Single substitutions in an antibody Fv modelled against a bacterial ferredoxin

Target, a bacterial ferredoxin: MISINNQCIGCGMCQSIIDTVFKVEGIPAKVIRQPKTPEEEKLCEQAIESCPTHAILNDANMKMAA

Starting antibody Fv: VH: QVKLVESGGGVVQPGRSLRLSCEASGFTYSLDIDHWVRQAPGKGLEWVAVIYHNGDVTYYADSVKGRFTISRDNSKNTVFMQMDSLRAEDTAVYYCHRQPPFYLPGPHYWGQGTLVTVSS VL: DIQMTQSPSTLSASVGDRVTITCRASQFISNILAWYQQKPGKAPKLLIYKASNLASGVPSRFSGSGSETHFTLTISSLQPDDVATYYCQEELGIKRTFGQGTKVEIK

Folding the sequences together gives this model.
């Protein structure tokens, strides 16, 4: 599902977009909960696009590609 | 408490280079995000470039990409902008701007600007 | 790229009037929008961040609202000190685009 790799630099954009899923308590940021609603899924996709290091991954997209 | 001071502006001919500096004084959170923002005389604000705290992650406005380079020396608490191949449309006051990371509340800091004039 | 359109370009009002400035984004920017005040010869000053949060030291007559693509800055009772140019800026995109500005004047 949603994960964050070690390319994260802790800028906090993801938490600013949706703080029910992302939390910065160090570097890398943490996924504290998976998205549950279509609205949350949309905001997580925005966080992926807005991440300056592209450190946020969604393995659902990987499974769909296969 | 934190004060940003820009320097390096001046009058130059088209095609020449300038190097701007933005020196921060006072305590600065090491994860801060730095920007250059410019304003042509009588015009609005234009974002130019960003550098993140690690110094490796940078982005540029299309109007300056390939000509301008933002960099950061954390040991000197200074942000730079190397401006090559200057054009008349680069004439502006250049501000440095420092913001906290998006997850932290905190003050934004702006310098008072340095004027760059590109003319024959 | 994200385009930010402010309206109006110039606004004249009397002291004590309610003033509203709008900003529209060409695409979704969540609530990741800032408002700035700039007086002639001065650096911009942050007023509002994340669409509706008042920055420290900003008078409570300033407020912001909106999300997604439509945002407003409101001055509940215009004061002489509020004569300035106001800019919105989106911060969701990699390129942090400013609106073109709104000049506020006293009649």
């Amino acid at each position: 599902m949603i994960s964050i790799n070690n390319q994260c630099i802790g800028c906090g954009m993801c938490q600013s977009i949706i703080d029910t899923v992302f939390k910065v308590e160090g570097i890398p940021a943490k996924v504290i909960r998976q998205p549950k609603t279509p609205e949350e899924e949309k905001l997580c996709e925005q966080a992926i696009e807005s991440c300056p290091t592209h450190a946020i991954l969604n393995d659902a997209n990987m499974k769909m590609a296969a | 408490q934190v004060k940003l001071v820009e320097s390096g502006g001046g009058v130059v001919q088209p095609g020449r280079s300038l190097r701007l500096s933005c020196e921060a004084s006072g305590f600065t959170y090491s994860l801060d995000i730095d920007h250059w923002v410019r304003q042509a005389p009588g015009k609005g604000l234009e974002w130019v470039a960003v550098i993140y705290h690690n110094g490796d992650v940078t982005y540029y406005a299309d109007s300056v990409k390939g000509r301008f380079t933002i960099s950061r020396d954390n040991s000197k608490n200074t942000v730079f902008m190397q401006m090559d191949s200057l054009r008349a449309e680069d004439t502006a006051v250049y501000y440095c701007h420092r913001q906290p990371p998006f997850y932290l509340p905190g003050p934004h800091y702006w310098g008072q600007g340095t004027l760059v004039t590109v003319s024959s | 790229d994200i385009q930010m359109t402010q309206s109006p370009s110039t606004l004249s009002a009397s002291v004590g009037d309610r003033v509203t400035i709008t900003c529209r984004a060409s695409q979704f920017i969540s609530n990741i929008l800032a408002w700035y005040q700039q007086k002639p010869g001065k650096a911009p000053k942050l007023l509002i961040y994340k669409a509706s949060n008042l920055a420290s030291g900003v008078p409570s007559r300033f407020s912001g609202s909106g999300s997604e693509t439509h945002f407003t800055l409101t001055i509940s009772s215009l004061q002489p000190d509020d004569v300035a140019t106001y800019y919105c800026q989106e911060e969701l995109g990699i390129k942090r685009t400013f609106g073109q500005g709104t000049k506020v004047e006293i009649k």

The site comprised two target loops, around I9 to G12 and C51 to H54, and helical surfaces bearing M13, S16, I17, Q46 and S50. Heavy-chain CDR-H2 lay against target I9, C11, P52 and T53, while CDR-H3 covered C11, G12, M13, Q15 and V24. The light chain met the helices through CDR-L1 and CDR-L3. Residues are numbered sequentially along each chain.

All structures and effects reported here are predictions from a structural model, and none was verified by experiment. Each step made one substitution in the reference, meaning the best design up to that point.

Step 1. Light-chain L92P gave likely better binding. In CDR-L3, the leucine had packed against target I17 and made a backbone hydrogen bond to S50. Proline kept the bond and packed against target Q46 instead. Light-chain I32 took up the contact with I17, while heavy-chain V57 lost its contact with target P52. The ring may have stiffened the loop in a shape suited to the S50 bond. L92P was carried forward.

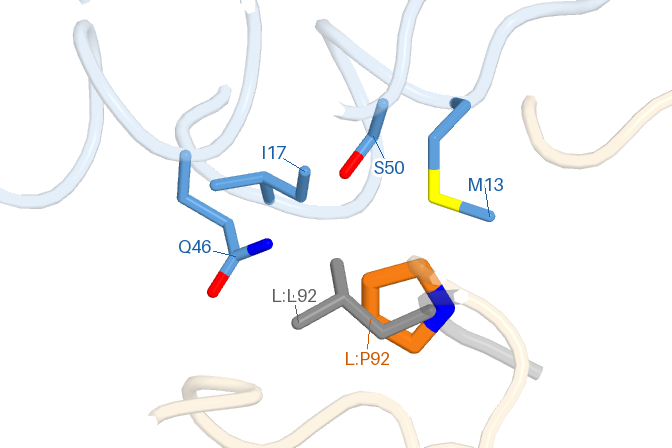
Light-chain L92P with target M13, I17, Q46 and S50, showing the old side chain in gray, the new one in orange and target residues in blue. The close-ups each come from a single predicted structure, whose polar contacts are dashed; only those that persist from model to model count as bonds in the text.

Step 2. Light-chain N31D was predicted to fall far below the reference. The CDR-L1 asparagine had only grazed target S16, yet the aspartate variant could not be placed reliably on the target. The two side chains are nearly the same size, so the added charge or the loss of a hydrogen-bond donor may have been responsible. The slight original contact did not explain so large an effect.

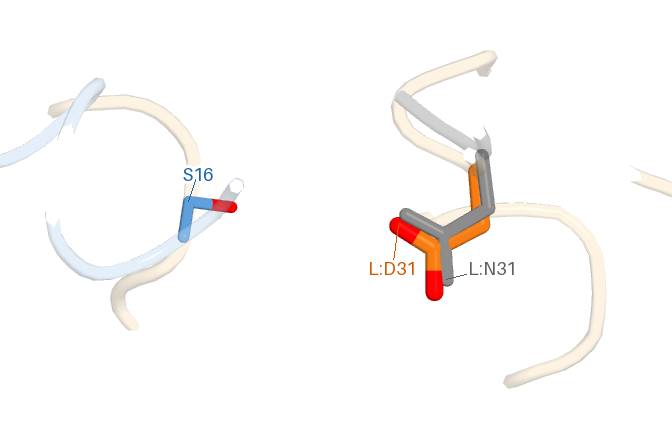
Light-chain N31D near target S16, overlaid on the reference pose.

Step 3. Predicted binding improved after light-chain I94K. The CDR-L3 isoleucine had rested loosely beside target E49, S50, C51 and P52. Lysine formed a hydrogen bond to the backbone of E49, and heavy-chain V57 regained its packing on target P52. A long side chain ending in a donor probably suited this polar helix end better than a branched hydrocarbon. I94K was kept alongside L92P.

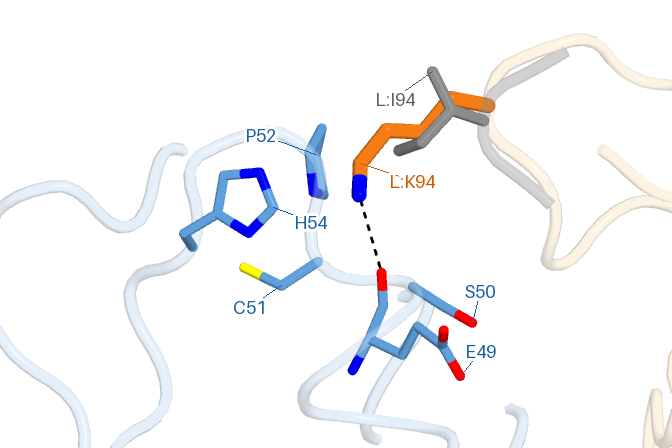
Light-chain I94K with target E49, S50, C51, P52 and H54.

Step 4. Light-chain I29T gave likely worse binding. Both residues made only marginal contact with target Q46, and the changes appeared elsewhere. Light-chain F28 lost its packing on target L43, and light-chain K50 and P92 lost their hydrogen bonds to target S16 and S50, respectively. Light-chain E68 also came close to the like-charged target E39. New packing of heavy-chain F102 on target C11 and light-chain S30 on target I17 evidently did not compensate. A polar group here may have unsettled CDR-L1.

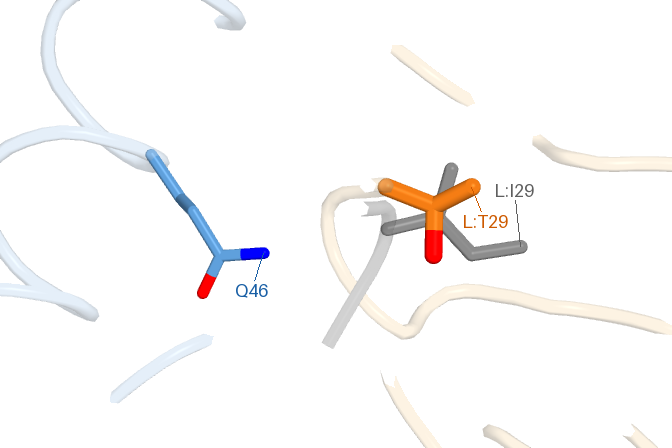
Light-chain I29T beside target Q46.

Step 5. The prediction for heavy-chain Y52L lay far below the reference. The CDR-H2 tyrosine had packed against target I9, C11 and P52, bridging the two loops. With leucine, no dependable binding arrangement emerged. A shorter aliphatic side chain presumably could not span the surface covered by the flat ring.

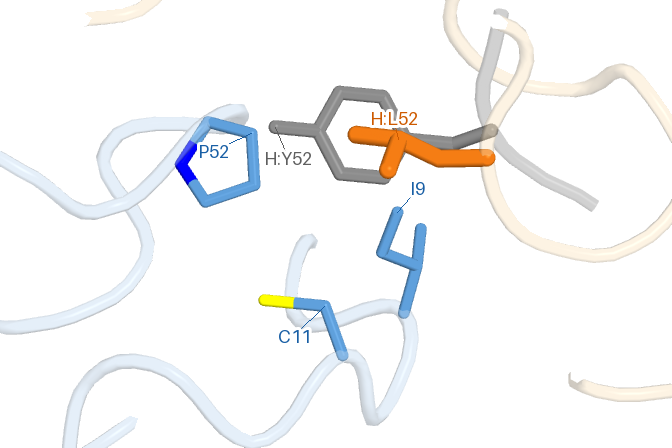
Heavy-chain Y52L with target I9, C11 and P52.

Step 6. Modelled binding was much reduced after heavy-chain Y52W. Tryptophan packed against the same target residues, I9, C11 and P52, and the only contact lost was between heavy-chain V57 and target I9. This hardly accounted for the size of the drop. The larger ring may have fitted less well, or the tyrosine hydroxyl may have mattered, but aromatic character alone appeared insufficient.

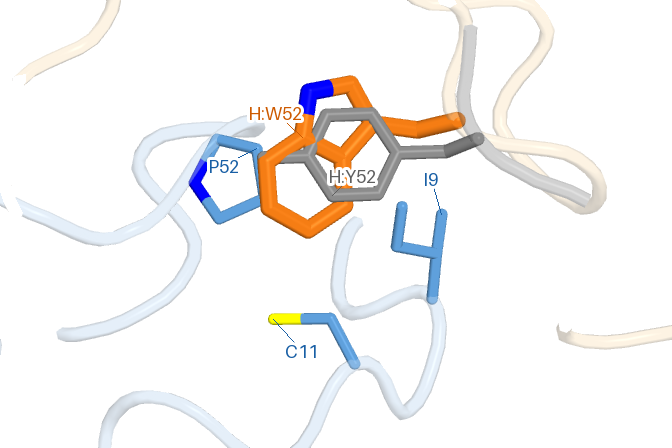
Heavy-chain Y52W with target I9, C11 and P52.

Step 7. Light-chain I29V likely left binding about unchanged. Valine, like isoleucine, only brushed target Q46. Light-chain K94 gained a hydrogen bond to target H54, while light-chain S30 lost its backbone bond to Q46. Since valine and threonine are similar in shape, the result suggested that polarity rather than size had caused the loss in step 4. The reference retained isoleucine.

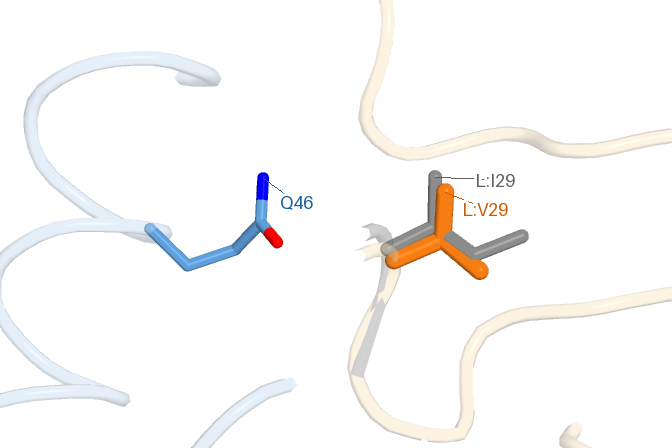
Light-chain I29V beside target Q46.

Step 8. Heavy-chain Y52G was placed far below the reference in predicted binding. Glycine removed the whole side chain that had rested on target I9, C11 and P52, and the position of the Fv became uncertain. Lost packing was the probable cause, perhaps compounded by a more flexible CDR-H2 backbone.

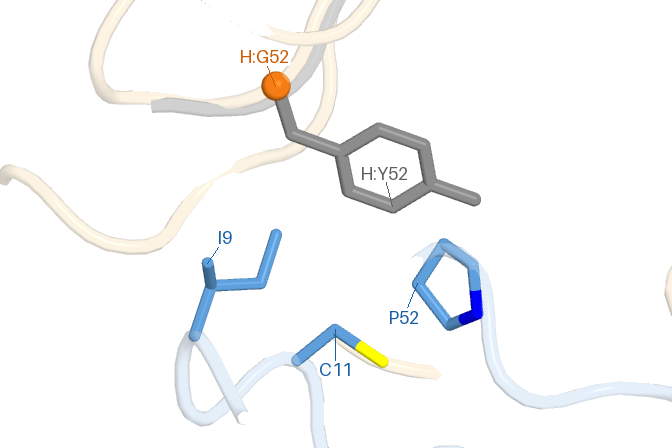
Heavy-chain Y52G with target I9, C11 and P52, overlaid on the reference pose.

Step 9. Expected binding dropped sharply after heavy-chain N54R. The CDR-H2 asparagine had lain just within reach of target I9, and the arginine variant yielded no convincing complex. A long, charged side chain may have been hard to accommodate beside this hydrophobic residue, although the contacts alone did not establish a cause.

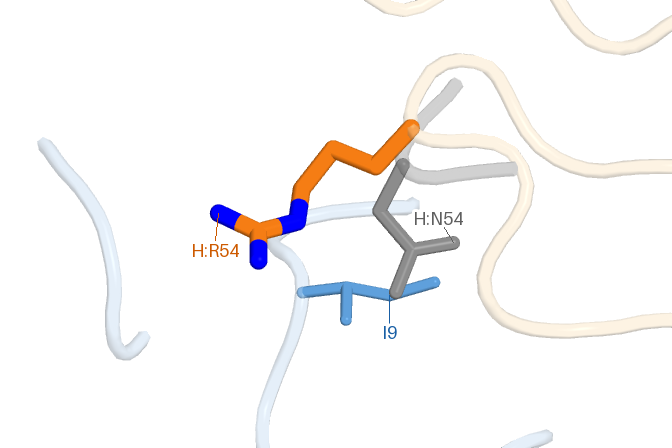
Heavy-chain N54R near target I9, overlaid on the reference pose.

Step 10. Heavy-chain V57T gave likely better binding. The CDR-H2 valine had packed against target I9, P52 and T53. Threonine retained P52 and T53, while heavy-chain N54 now packed against I9. The substitution preserved the branched shape and added a hydroxyl, which may have suited a partly exposed position, though no new hydrogen bond appeared. V57T joined L92P/I94K in the reference.

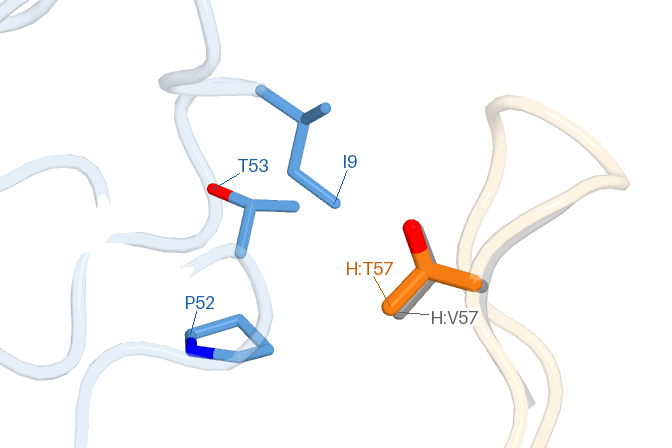
Heavy-chain V57T with target I9, P52 and T53.

Step 11. Light-chain P92D came out far below the reference in the prediction. Proline had supplied a backbone hydrogen bond to target S50, whereas aspartate left the complex without a well-defined arrangement. Both leucine and proline had supported that bond, so the position probably preferred a nonpolar side chain to a carboxylate.

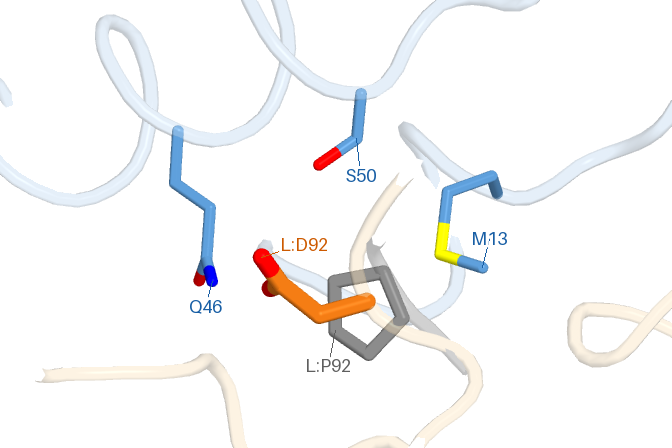
Light-chain P92D with target M13, Q46 and S50, overlaid on the reference pose.

Step 12. Predicted binding was greatly reduced after heavy-chain F102W. The CDR-H3 phenylalanine had packed against target G12 and M13, with a hydrogen bond between its backbone and that of C11. Tryptophan bonded to the backbone of target G10 and C11 and packed against G12, Q15 and V24, but left M13, and the Fv shifted. Heavy-chain H53 and T57 gained contact with target I9, and heavy-chain Y103 with G10. However, heavy-chain Y52 and T57 lost their packing on target P52 and T53, respectively, and heavy-chain Y59 lost its bond to P52. The bulkier ring seemed to gain local contacts at the expense of the second loop.

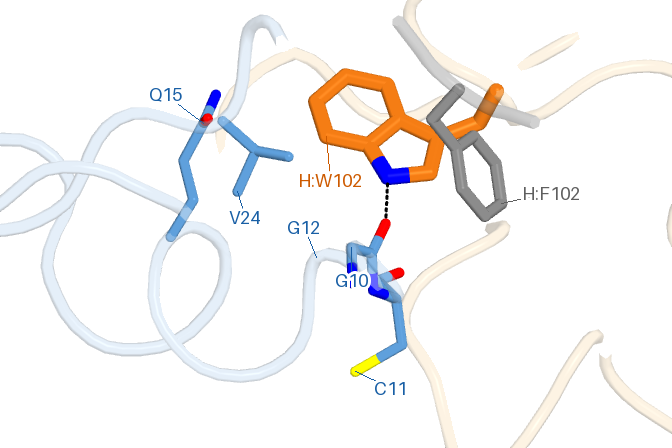
Heavy-chain F102W with target G10, C11, G12, Q15 and V24, with the earlier binder overlaid on the new pose.

Step 13. Heavy-chain Y103E likely made little difference to binding. Glutamate packed against target G12, Q15 and V24, just as the CDR-H3 tyrosine had. An aromatic ring therefore appeared dispensable here, perhaps because both residues offer a carbon stem with a polar tip. The reference kept tyrosine.

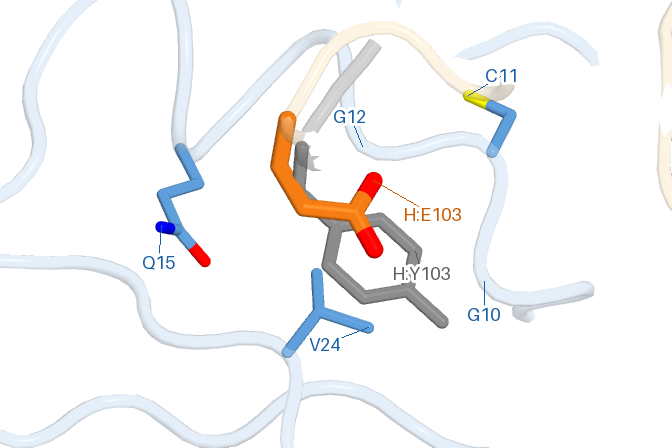
Heavy-chain Y103E with target G10, C11, G12, Q15 and V24.

Step 14. Heavy-chain Y103L was computed to bind far less well than the reference. Leucine kept target G12 and V24 but lost Q15, while heavy-chain F102 gained packing on target C11 and light-chain K94 on P52. Tyrosine and glutamate had both reached Q15, which suggested that length or a polar end mattered more than hydrophobicity.

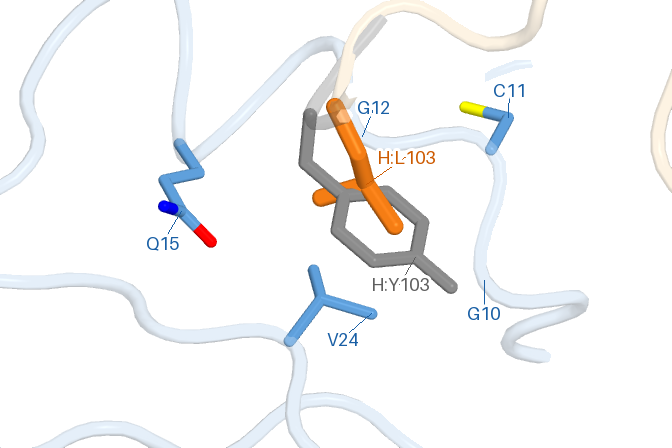
Heavy-chain Y103L with target G10, C11, G12, Q15 and V24.

Step 15. Modelled binding was reduced after heavy-chain F102P. Proline stayed against target M13 and made a backbone hydrogen bond to S16, but lost the G12 packing and the backbone bond with C11. Heavy-chain H53 and Y103 gained packing on target I9 and C11, respectively. Proline lacks both a broad ring face and a backbone NH, and either could have contributed. Together with step 12, this pointed to a close fit for phenylalanine.

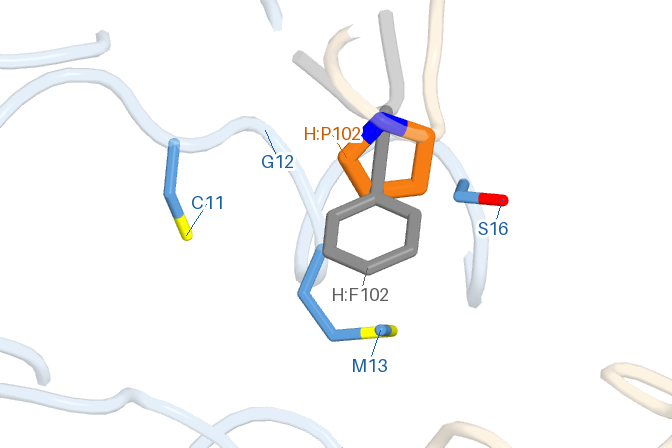
Heavy-chain F102P with target C11, G12, M13 and S16.

Step 16. Heavy-chain Y52I gave likely much worse binding. The tyrosine packing on target I9, C11 and P52 gave way to a complex that could not be modelled with confidence. As with leucine, hydrophobicity apparently could not replace the shape and reach of the ring.

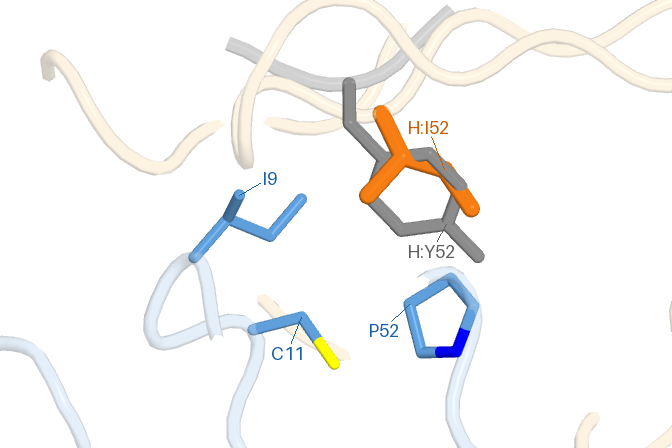
Heavy-chain Y52I with target I9, C11 and P52, overlaid on the reference pose.

Step 17. The model placed heavy-chain Y52T far below the reference. Threonine offered a hydroxyl on a much shorter side chain, probably too short to bridge target I9, C11 and P52, and no reliable placement was found. Across the replacements tried, the position appeared to need the particular geometry of tyrosine.

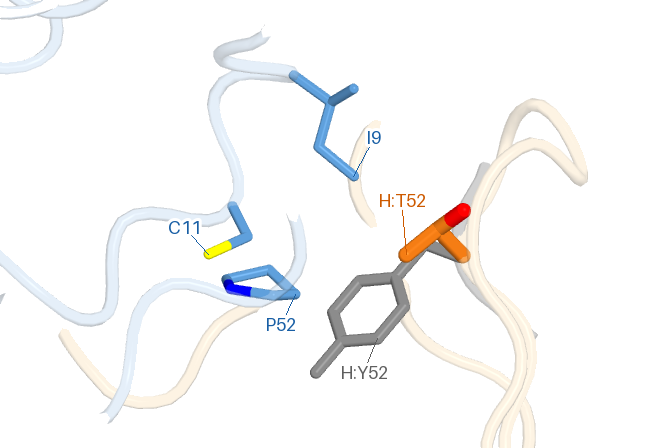
Heavy-chain Y52T with target I9, C11 and P52, overlaid on the reference pose.

Step 18. Predicted binding fell steeply after light-chain I32W. The CDR-L1 isoleucine had packed against target M13, S16 and I17. Tryptophan kept S16 and I17 and bonded to the S16 backbone, but lost M13. Light-chain K50 lost its own bond to that backbone, while heavy-chain F102 gained packing on target C11. The indole may thus have traded one hydrogen bond for another while fitting the helix less well.

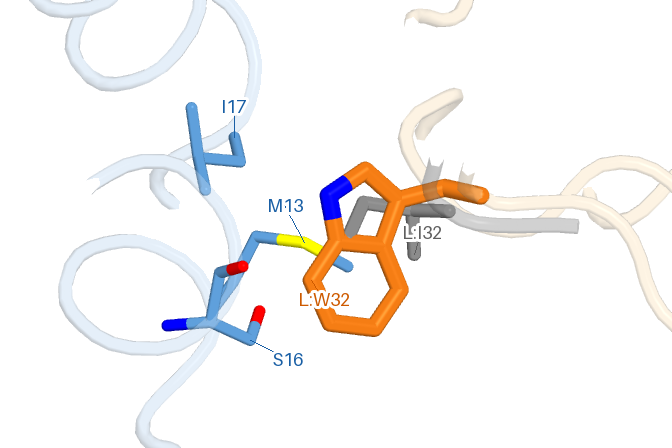
Light-chain I32W with target M13, S16 and I17.

The best design was the reference from step 10, carrying light-chain L92P/I94K and heavy-chain V57T. It was predicted to bind far better than the starting Fv, and its interface was modelled with confidence.

Final Fv: VH: QVKLVESGGGVVQPGRSLRLSCEASGFTYSLDIDHWVRQAPGKGLEWVAVIYHNGDTTYYADSVKGRFTISRDNSKNTVFMQMDSLRAEDTAVYYCHRQPPFYLPGPHYWGQGTLVTVSS VL: DIQMTQSPSTLSASVGDRVTITCRASQFISNILAWYQQKPGKAPKLLIYKASNLASGVPSRFSGSGSETHFTLTISSLQPDDVATYYCQEEPGKKRTFGQGTKVEIK

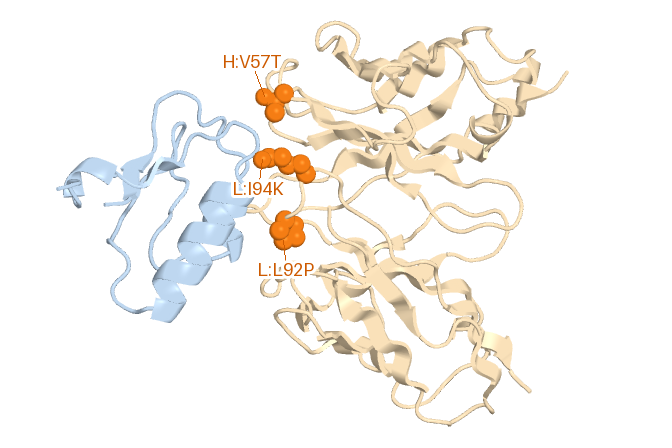
The final complex, with the target in pale blue, the binder in pale orange and the side chains that differ from the start as orange spheres.

Against the target loops, the predictions favored heavy-chain Y52 across I9, C11 and P52, and heavy-chain F102 on G12 and M13 with its backbone bonded to C11. Every replacement tried at these two positions, larger or smaller, lowered predicted binding. Heavy-chain position 103 suited a long, polar-tipped residue reaching target Q15, and position 57 a threonine against P52 and T53. Heavy-chain H53 and Y59 bonded to the target backbone at I9 and P52 but were not varied.

Along the helices, the predictions favored light-chain I32 on target M13, S16 and I17, light-chain P92 bonded to S50, and light-chain K94 reaching the E49 backbone, with a nonpolar branched residue at light-chain position 29. They argued against tryptophan at light-chain 32 or heavy-chain 52 and 102, and against leucine at heavy-chain 103. They also disfavored aspartate at light-chain 31 or 92 and arginine at heavy-chain 54, even though the asparagines at 31 and 54 had made little contact with the target.